# Editing a nanobody against a Microbulbifer histidine triad protein

The surface this nanobody covers on the histidine triad nucleotide-binding protein from Microbulbifer is made mostly of loops. Beside them, a pair of strand histidines forms a polar site, and a helix near the N-terminus offers hydrophobic side chains and an arginine.

Target sequence: MSKPSVFSRIIAGEVEADRVFEDEQCIVIRDRAPKAPTHLLIIPKKPLVNLLDAGAEDKPLLGHLLWVAAEMGRRLELDGYRLVMNNGPDAGQTVFHMHIHLLANRKMREQDLAE

Starting nanobody: QVQLQESGGGLVQAGGSLRLSCAASGSIDDIGLMGWYRQAPGKEREFVAAIYSSGKAYYADSVKGRFTISRDNAKNTVYLQMNSLKPEDTAVYYCAVADEFEPDHFYWGQGTQVTVSS

A model of the two together, with the target as the first chain:
């Protein structure tokens, strides 16, 4: 069995993180080095690597992660936010445990989509 | 401040071997992922190989079976053993490291040139 990811260790309580939400399927934490005034990480408890690792049976989980993102937007009263999921090393993924970045309270320009 | 010192590049004949190394130092607490990307002239930078602190390694399809990535956690150093080199492997090879608590953010080395002659 491969060593658990940092996110799995956070979920298990072995590593401390700033938790803002948790349910049976996922956890939401604040990024330790935020790229925006609001920078959350939405992380499934199931240790899927990324979208390519998901099967059809994971559709409800994927929908739930997006629902939780919307719930964070409501609870934090965000006027707008950007969700980013990096799939694979060529897209900049560095932790191989699926996670969605939620970025808000920063000017969100079209040119920033490719950065 | 994170500093990356790459070494081991150079000119080699097709079929030959090179070993790249990259030592990381400075203010980075937990290096989770270390790896190598490469960029040939006129092309986009592409993934080559990466290895977690656990030892779990990942390879681009183009290098599987020819390249081996390893790391020494005590020295914060990653190595890329490049065997059976082809002219298509010619590129600037960049070391990349990521703090496991700063997902999807790489710190990059300056790059080292690898040139494979036919």
């Amino acid at each position: 069995m491969s060593k658990p990811s940092v996110f799995s260790r956070i979920i298990a309580g072995e590593v401390e993180a700033d938790r803002v939400f948790e349910d049976e399927q996922c956890i939401v934490i604040r990024d330790r080095a935020p790229k925006a005034p609001t920078h959350l990480l939405i992380i499934p408890k199931k240790p899927l690597v990324n979208l390519l690792d998901a099967g059809a049976e994971d559709k409800p989980l994927l929908g739930h992660l997006l629902w939780v993102a919307a719930e964070m937007g409501r609870r934090l009263e965000l006027d707008g936010y950007r969700l980013v999921m990096n799939n694979g090393p060529d897209a900049g993924q560095t932790v191989f445990h699926m996670h969605i970045h939620l970025l808000a309270n920063r000017k969100m320009r079209e040119q920033d989509l490719a950065e | 401040q994170v500093q990356l010192q790459e070494s081991g590049g150079g000119l080699v004949q097709a079929g030959g071997s090179l070993r790249l190394s990259c030592a990381a130092s400075g203010s980075i607490d937990d290096i989770g992922l270390m790896g190598w990307y490469r960029q040939a002239p006129g092309k986009e930078r592409e993934f080559v190989a990466a290895i977690y602190s656990s030892g779990k390694a990942y390879y681009a399809d183009s290098v599987k079976g020819r390249f081996t990535i390893s790391r020494d956690n005590a020295k914060n150093t990653v190595y890329l053993q490049m065997n059976s080199l082809k002219p298509e492997d010619t590129a600037v090879y960049y070391c990349a490291v990521a703090d496991e608590f700063e997902p999807d953010h790489f710190y990059w080395g300056q790059g080292t040139q690898v040139t494979v002659s036919s």

Numbering runs sequentially along each chain, with no antibody scheme applied. The binder's CDR3 stretches from target V6 and R9 to target H99 and H101, while CDR1, CDR2 and the framework meet the target between P89 and F96. All structures and binding effects here are computed; none is measured. Each mutant is made from, and compared with, the best design so far, called the parent sequence.

## S54G

Binder S54, in CDR2, rests against target K3. Relative to the parent sequence, S54G leaves the predicted association essentially unaltered. The glycine only grazes target M1 and K3, so the serine's contact seems to be worth little. The parent sequence stays as it is.

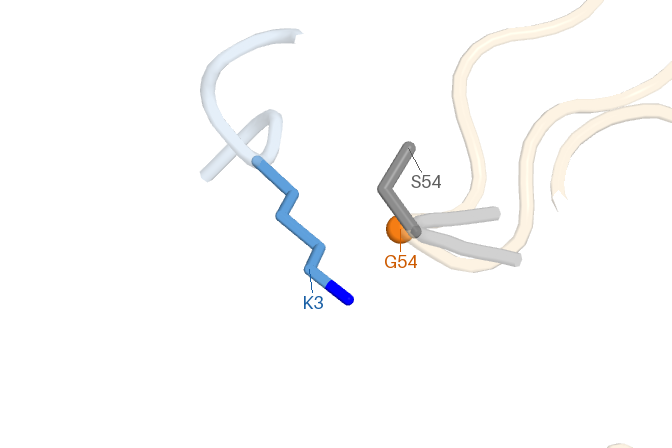
S54G beside target K3, with the old side chain in gray, the new one in orange and target residues in blue. Throughout, dashed lines are the polar contacts of just the one model drawn; some don't hold up in repeat predictions, and the text doesn't count them.

## E100L+F106P

In CDR3, binder E100 lies against target V6 and forms a salt bridge with target R9, while binder F106 touches target T94. Predicted affinity falls sharply following E100L+F106P. The mutant cannot be placed reliably on the target. Leucine gives up the charge pairing and proline restricts the backbone, and either could be responsible.

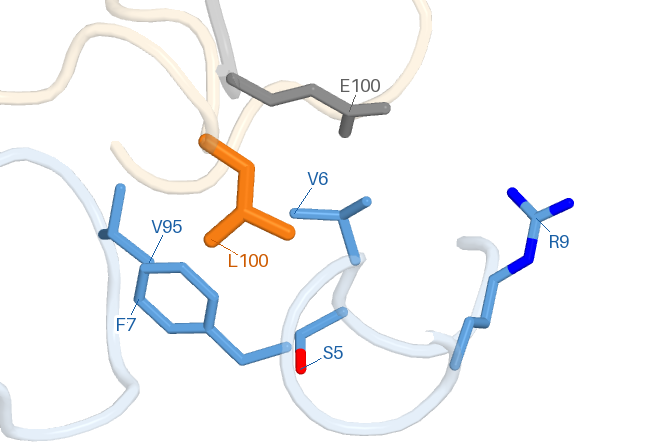
E100L with target V6, F7, R9 and V95.

## D104T

Binder D104, in CDR3, hydrogen bonds to target N86, H99 and H101, touches target G92 and makes backbone hydrogen bonds with target T94. Modelled binding after D104T moves steeply downward, and no dependable pose emerges. Threonine is neutral and branches close to the backbone, so it probably cannot bridge the partners of the carboxylate.

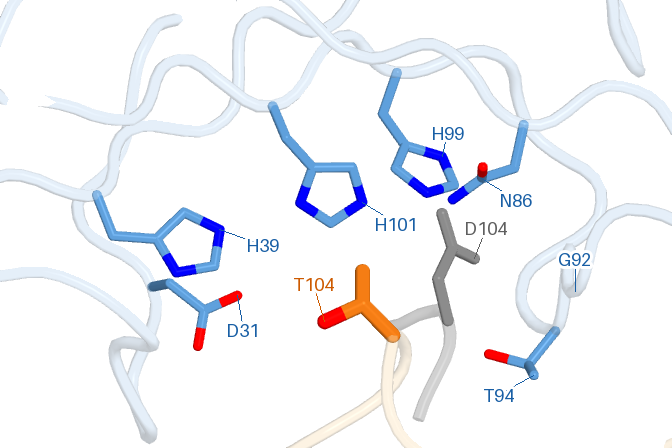
D104T laid onto the earlier design's pose, with target N86, T94, H99 and H101.

## A98R+F106L

Binder A98 and F106, both in CDR3, sit against target T94. A98R+F106L leaves the nanobody a far weaker predicted binder, with no trustworthy placement. A long, charged arginine may not fit where a methyl group sat, although this mutant alone cannot separate the edits.

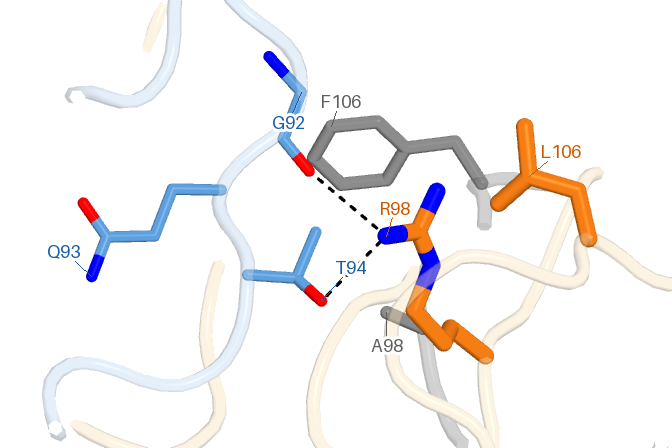
A98R+F106L with target G92, Q93 and T94.

## S54G+F106L

These edits replace the binder serine next to target K3 and the phenylalanine next to target T94. Once both are made, the predicted interaction is strengthened, and this mutant becomes the parent sequence.

Binder L106 still meets target T94, while G54 has no lasting contact. Since S54G alone is neutral, F106L is the likelier contributor, though the contacts do not show why. It also points to A98R as the trouble in the previous mutant.

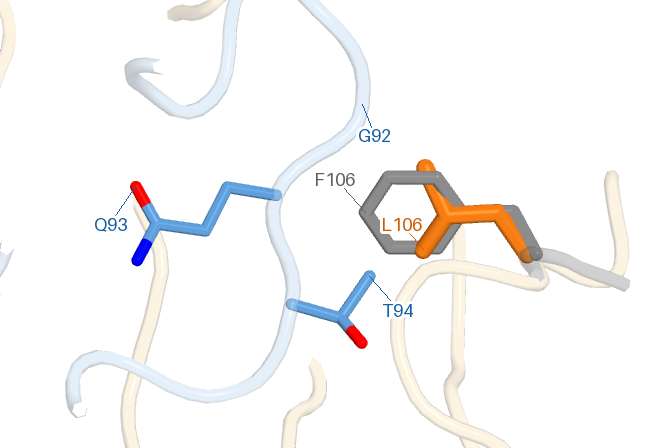
F106L with target G92, Q93 and T94.

## D104H

Histidine now replaces binder D104, the partner of target N86, H99 and H101. Relative to the parent sequence, D104H greatly weakens the predicted association. The pose is too uncertain to read, but a bulky ring with no negative charge plausibly suits the target's histidines poorly.

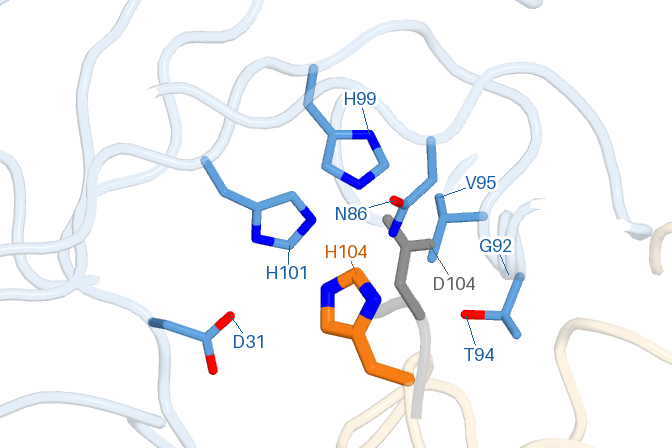
D104H among target N86, T94, H99 and H101.

## L33A+Y58F

Binder L33, in CDR1, now touches target T94 and F96, and binder Y58, in CDR2, also leans on F96. Computed affinity decreases greatly with L33A+Y58F.

Binder A33 scarcely reaches target T94, whereas F58 keeps target F96 and adds P89. Lost packing at position 33 is a reasonable explanation, but the missing tyrosine hydroxyl may matter too.

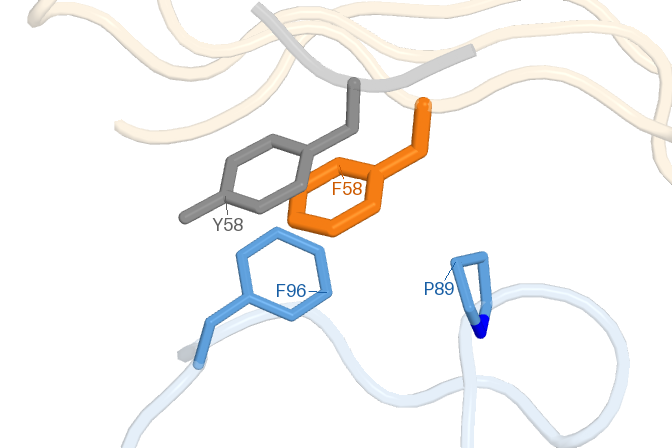
Y58F with target P89 and F96.

## L33F

Here the binder leucine lying over target T94 and F96 becomes phenylalanine. Predicted binding moves upward, and L33F is carried forward.

Binder F33 keeps both neighbours, and in CDR3 binder H105 gains a hydrogen bond to target K35. The broader ring probably fills the space beside target F96 better, and may also help CDR3 settle.

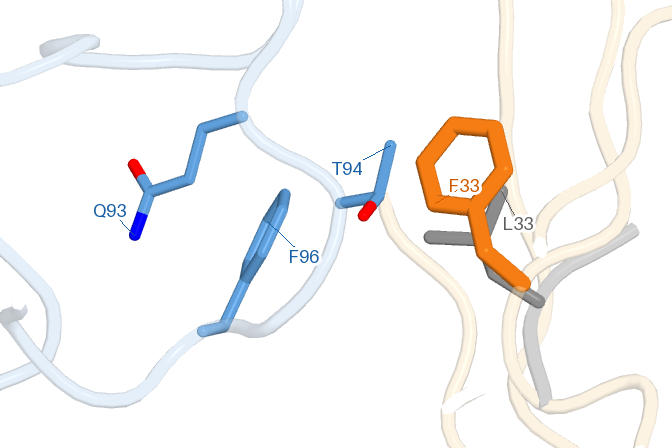
L33F with target Q93, T94 and F96.

## Y52T+K56S

In the parent sequence's CDR2, Y52 now only brushes target T94 and V95, and K56 hardly meets target S2. Y52T+K56S makes the nanobody a stronger predicted binder, and both edits are kept.

Binder T52 sits against target F96, and binder S56 hydrogen bonds to target S2. Shorter side chains seem to turn glancing contacts into definite ones, though the gain cannot be assigned to either edit.

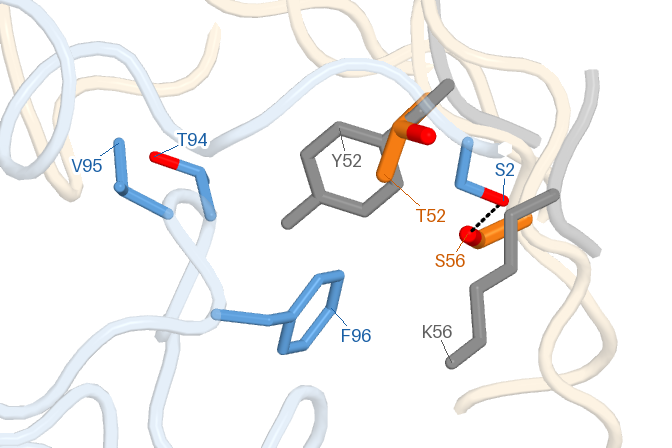
Y52T+K56S with target S2, T94, V95 and F96.

## F33M+F101L

Binder F33 covers target T94 and F96, while F101, in CDR3, lies among target V6, V15 and R32. With both rings replaced, the modelled interaction is undermined.

Binder M33 retains its neighbours, but L101 keeps only target R32, and binder H105 no longer rests on target K35. Leucine may be too small to reach the valines, although methionine could share the blame.

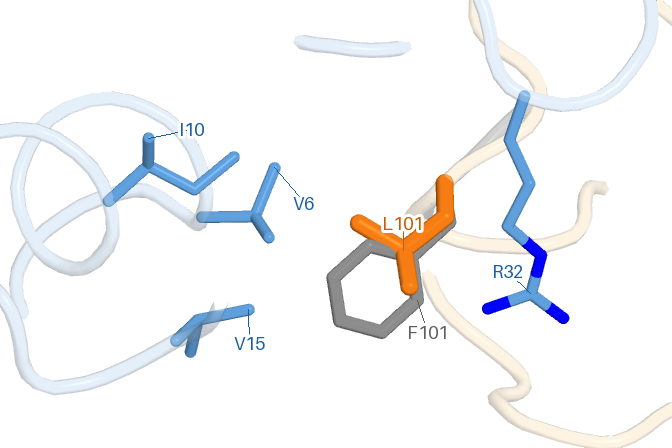
F101L with target V6, I10, V15 and R32.

## F33N+D104S

This mutant changes the binder ring over target T94 and F96 and the aspartate facing target N86, H99 and H101. Against the parent sequence, the pair severely weakens the predicted association. No reliable complex results. Asparagine offers little hydrophobic surface and serine is short and uncharged, so both patches may suffer.

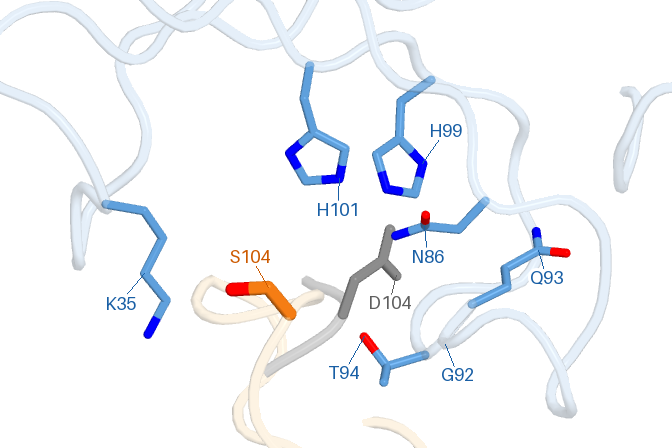
D104S with target K35, N86, T94, H99 and H101.

## F33E+T52I

Binder F33 and T52 both touch target F96, and F33 also meets target T94. Expected affinity drops steeply following F33E+T52I, and the binder's position becomes uncertain. Burying a carboxylate beside a phenyl ring is likely to be costly, and the larger isoleucine could add crowding.

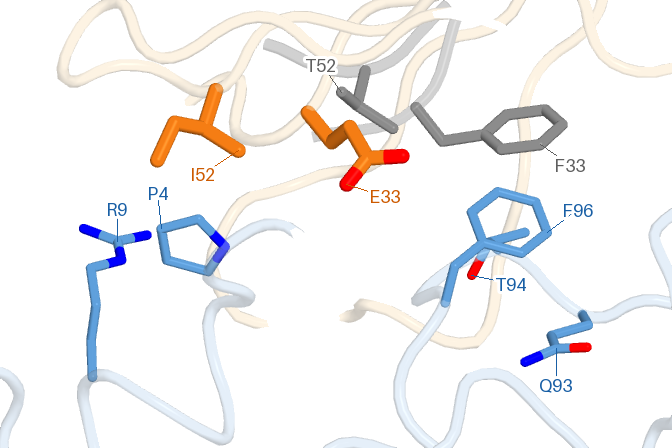
F33E+T52I with target Q93, T94 and F96.

## S53G+D104E

Binder S53, in CDR2, just skims target K3, while D104 holds target N86, H99 and H101. Modelled binding after S53G+D104E moves downward.

Binder G53 makes no stable contact. E104 keeps the aspartate's hydrogen-bond partners but lies against target Q93 in place of G92, and binder P103 loses target F7. The longer acid may displace the loop, though the glycine could contribute as well.

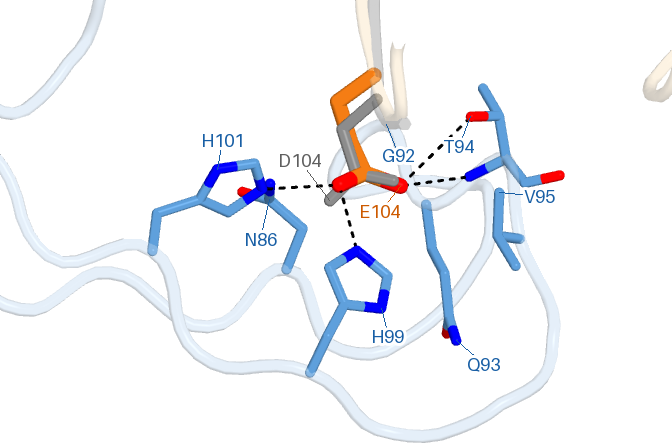
D104E with target N86, G92, Q93, H99 and H101.

## F101D+D104Q

Binder F101 contacts target V6, V15 and R32, and D104 occupies the target's histidine site. F101D+D104Q leaves a much weaker predicted binder with no credible pose. One edit brings charge to a partly hydrophobic patch and the other removes it from a polar site, so either could account for the loss.

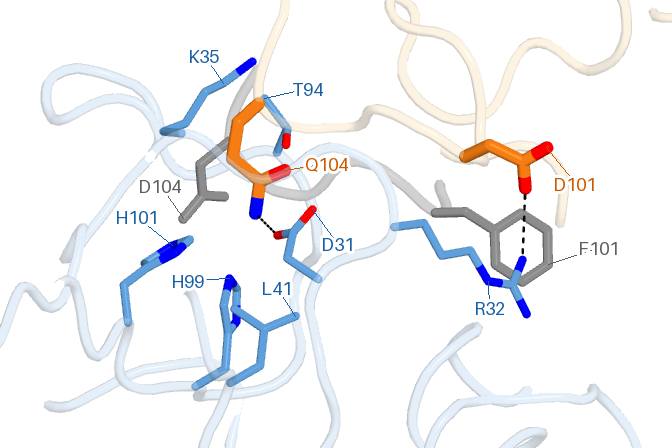
F101D+D104Q with target R32, T94, H99 and H101.

## T52V+Y58H

Binder T52 and Y58 both lie against target F96. Once T52V+Y58H is made, the predicted interaction is roughly preserved, and the parent sequence is retained.

Both new side chains still meet target F96, although binder S56 loses its hydrogen bond to target S2. Valine resembles threonine in shape and histidine still offers a flat ring, which suggests that shape counts for more here than the hydroxyls.

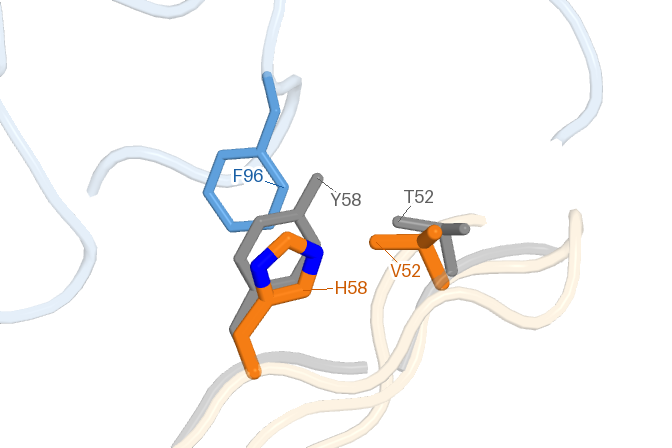
T52V+Y58H with target F96.

## D104E

Binder D104, bonded to target N86, H99 and H101, is lengthened by a methylene with no accompanying edit. Relative to the parent sequence, D104E weakens the computed association.

Binder E104 reaches the same partners and adds a hydrogen bond to target T94, but gives up close packing with target G92 and H101 while picking up Q93. The acid apparently suits the site while its extra length does not, and S53G is not needed to produce a loss.

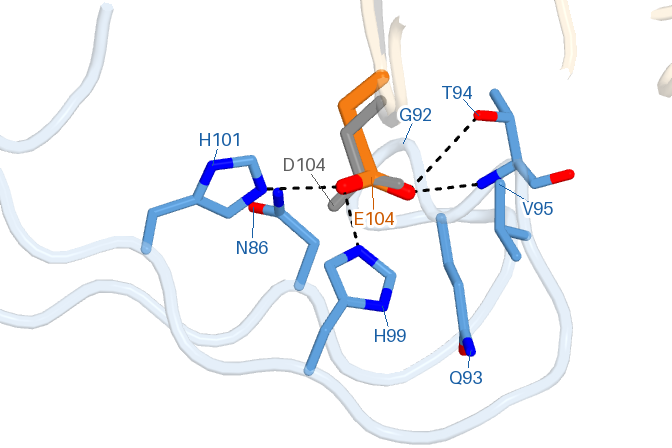
D104E among target N86, Q93, T94, H99 and H101.

## D104G

Glycine removes the binder side chain that faces target N86, H99 and H101. Predicted affinity decreases sharply.

Binder G104 retains only a backbone hydrogen bond to target T94. Elsewhere, binder D30 gains a salt bridge with target R32, and binder S56 loses its bond to target S2. The new charge pair seems a poor substitute for the network around the aspartate.

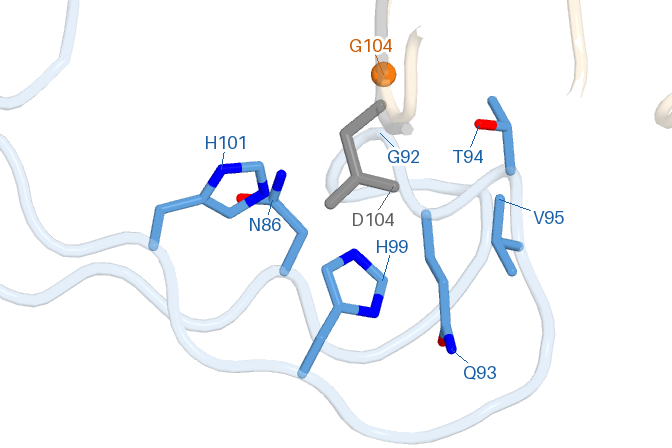
D104G with target N86, T94, H99 and H101.

## G54Y+D104P

Binder G54 lightly touches target S2 and K3, while D104 bonds to target N86, T94, H99 and H101. Modelled binding after G54Y+D104P moves far downward, leaving no pose worth interpreting. Proline lacks both the carboxylate and a backbone NH, so the loss fits the other edits at 104, but the tyrosine's effect is unknown.

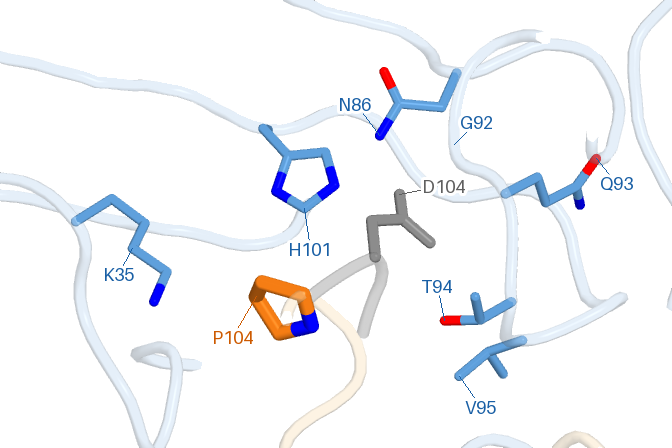
D104P with target K35, N86, T94 and H101.

## L33F+Y52T+S54G+K56S+F106L

The best design is the parent sequence that emerges from Y52T+K56S, which also carries S54G, F106L and L33F. It is predicted to bind far better than the starting nanobody, and its interface is modelled with confidence.

Final nanobody: QVQLQESGGGLVQAGGSLRLSCAASGSIDDIGFMGWYRQAPGKEREFVAAITSGGSAYYADSVKGRFTISRDNAKNTVYLQMNSLKPEDTAVYYCAVADEFEPDHLYWGQGTQVTVSS

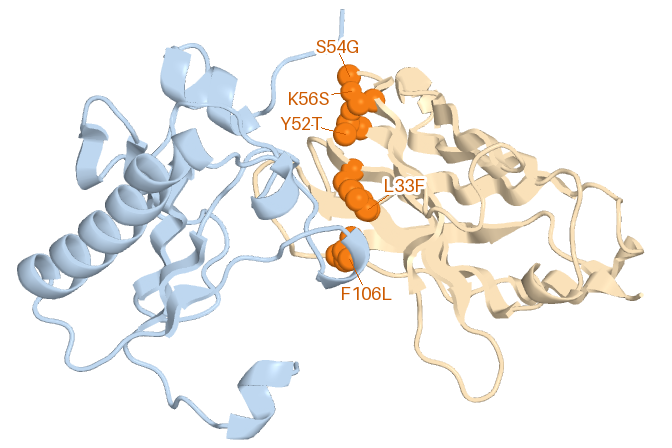
The whole final complex, with the target in pale blue, the binder in pale orange and side chains that differ from the start as orange spheres.

## What this target wants from a binder

Above all, the predictions favor aspartate at binder position 104, facing target N86, H99 and H101. Glutamate keeps the hydrogen bonds but still falls short, and every other replacement tried, alone or paired, comes with a large predicted loss.

Around target T94 and F96, they favor phenylalanine at binder position 33, a small alanine at 98 and leucine at 106. In CDR2, a compact branched residue at 52 and a ring at 58 suit target F96, with serine at 56 beside target S2. Position 54 accepts serine or glycine.

The favored design also keeps binder F101 against target V6, V15 and R32, and binder E100 paired with target R9, though both are changed only in double mutants. Binder P103 fills a largely hydrophobic niche and framework Y37 and F47 hold target P89 and D90, but no edit tests them.

The clearest thing to avoid is replacing binder D104. On the less direct evidence of paired edits, the predictions also disfavor a small or polar residue at 33, arginine at 98, proline at 106, and loss of the acid at 100 or the ring at 101.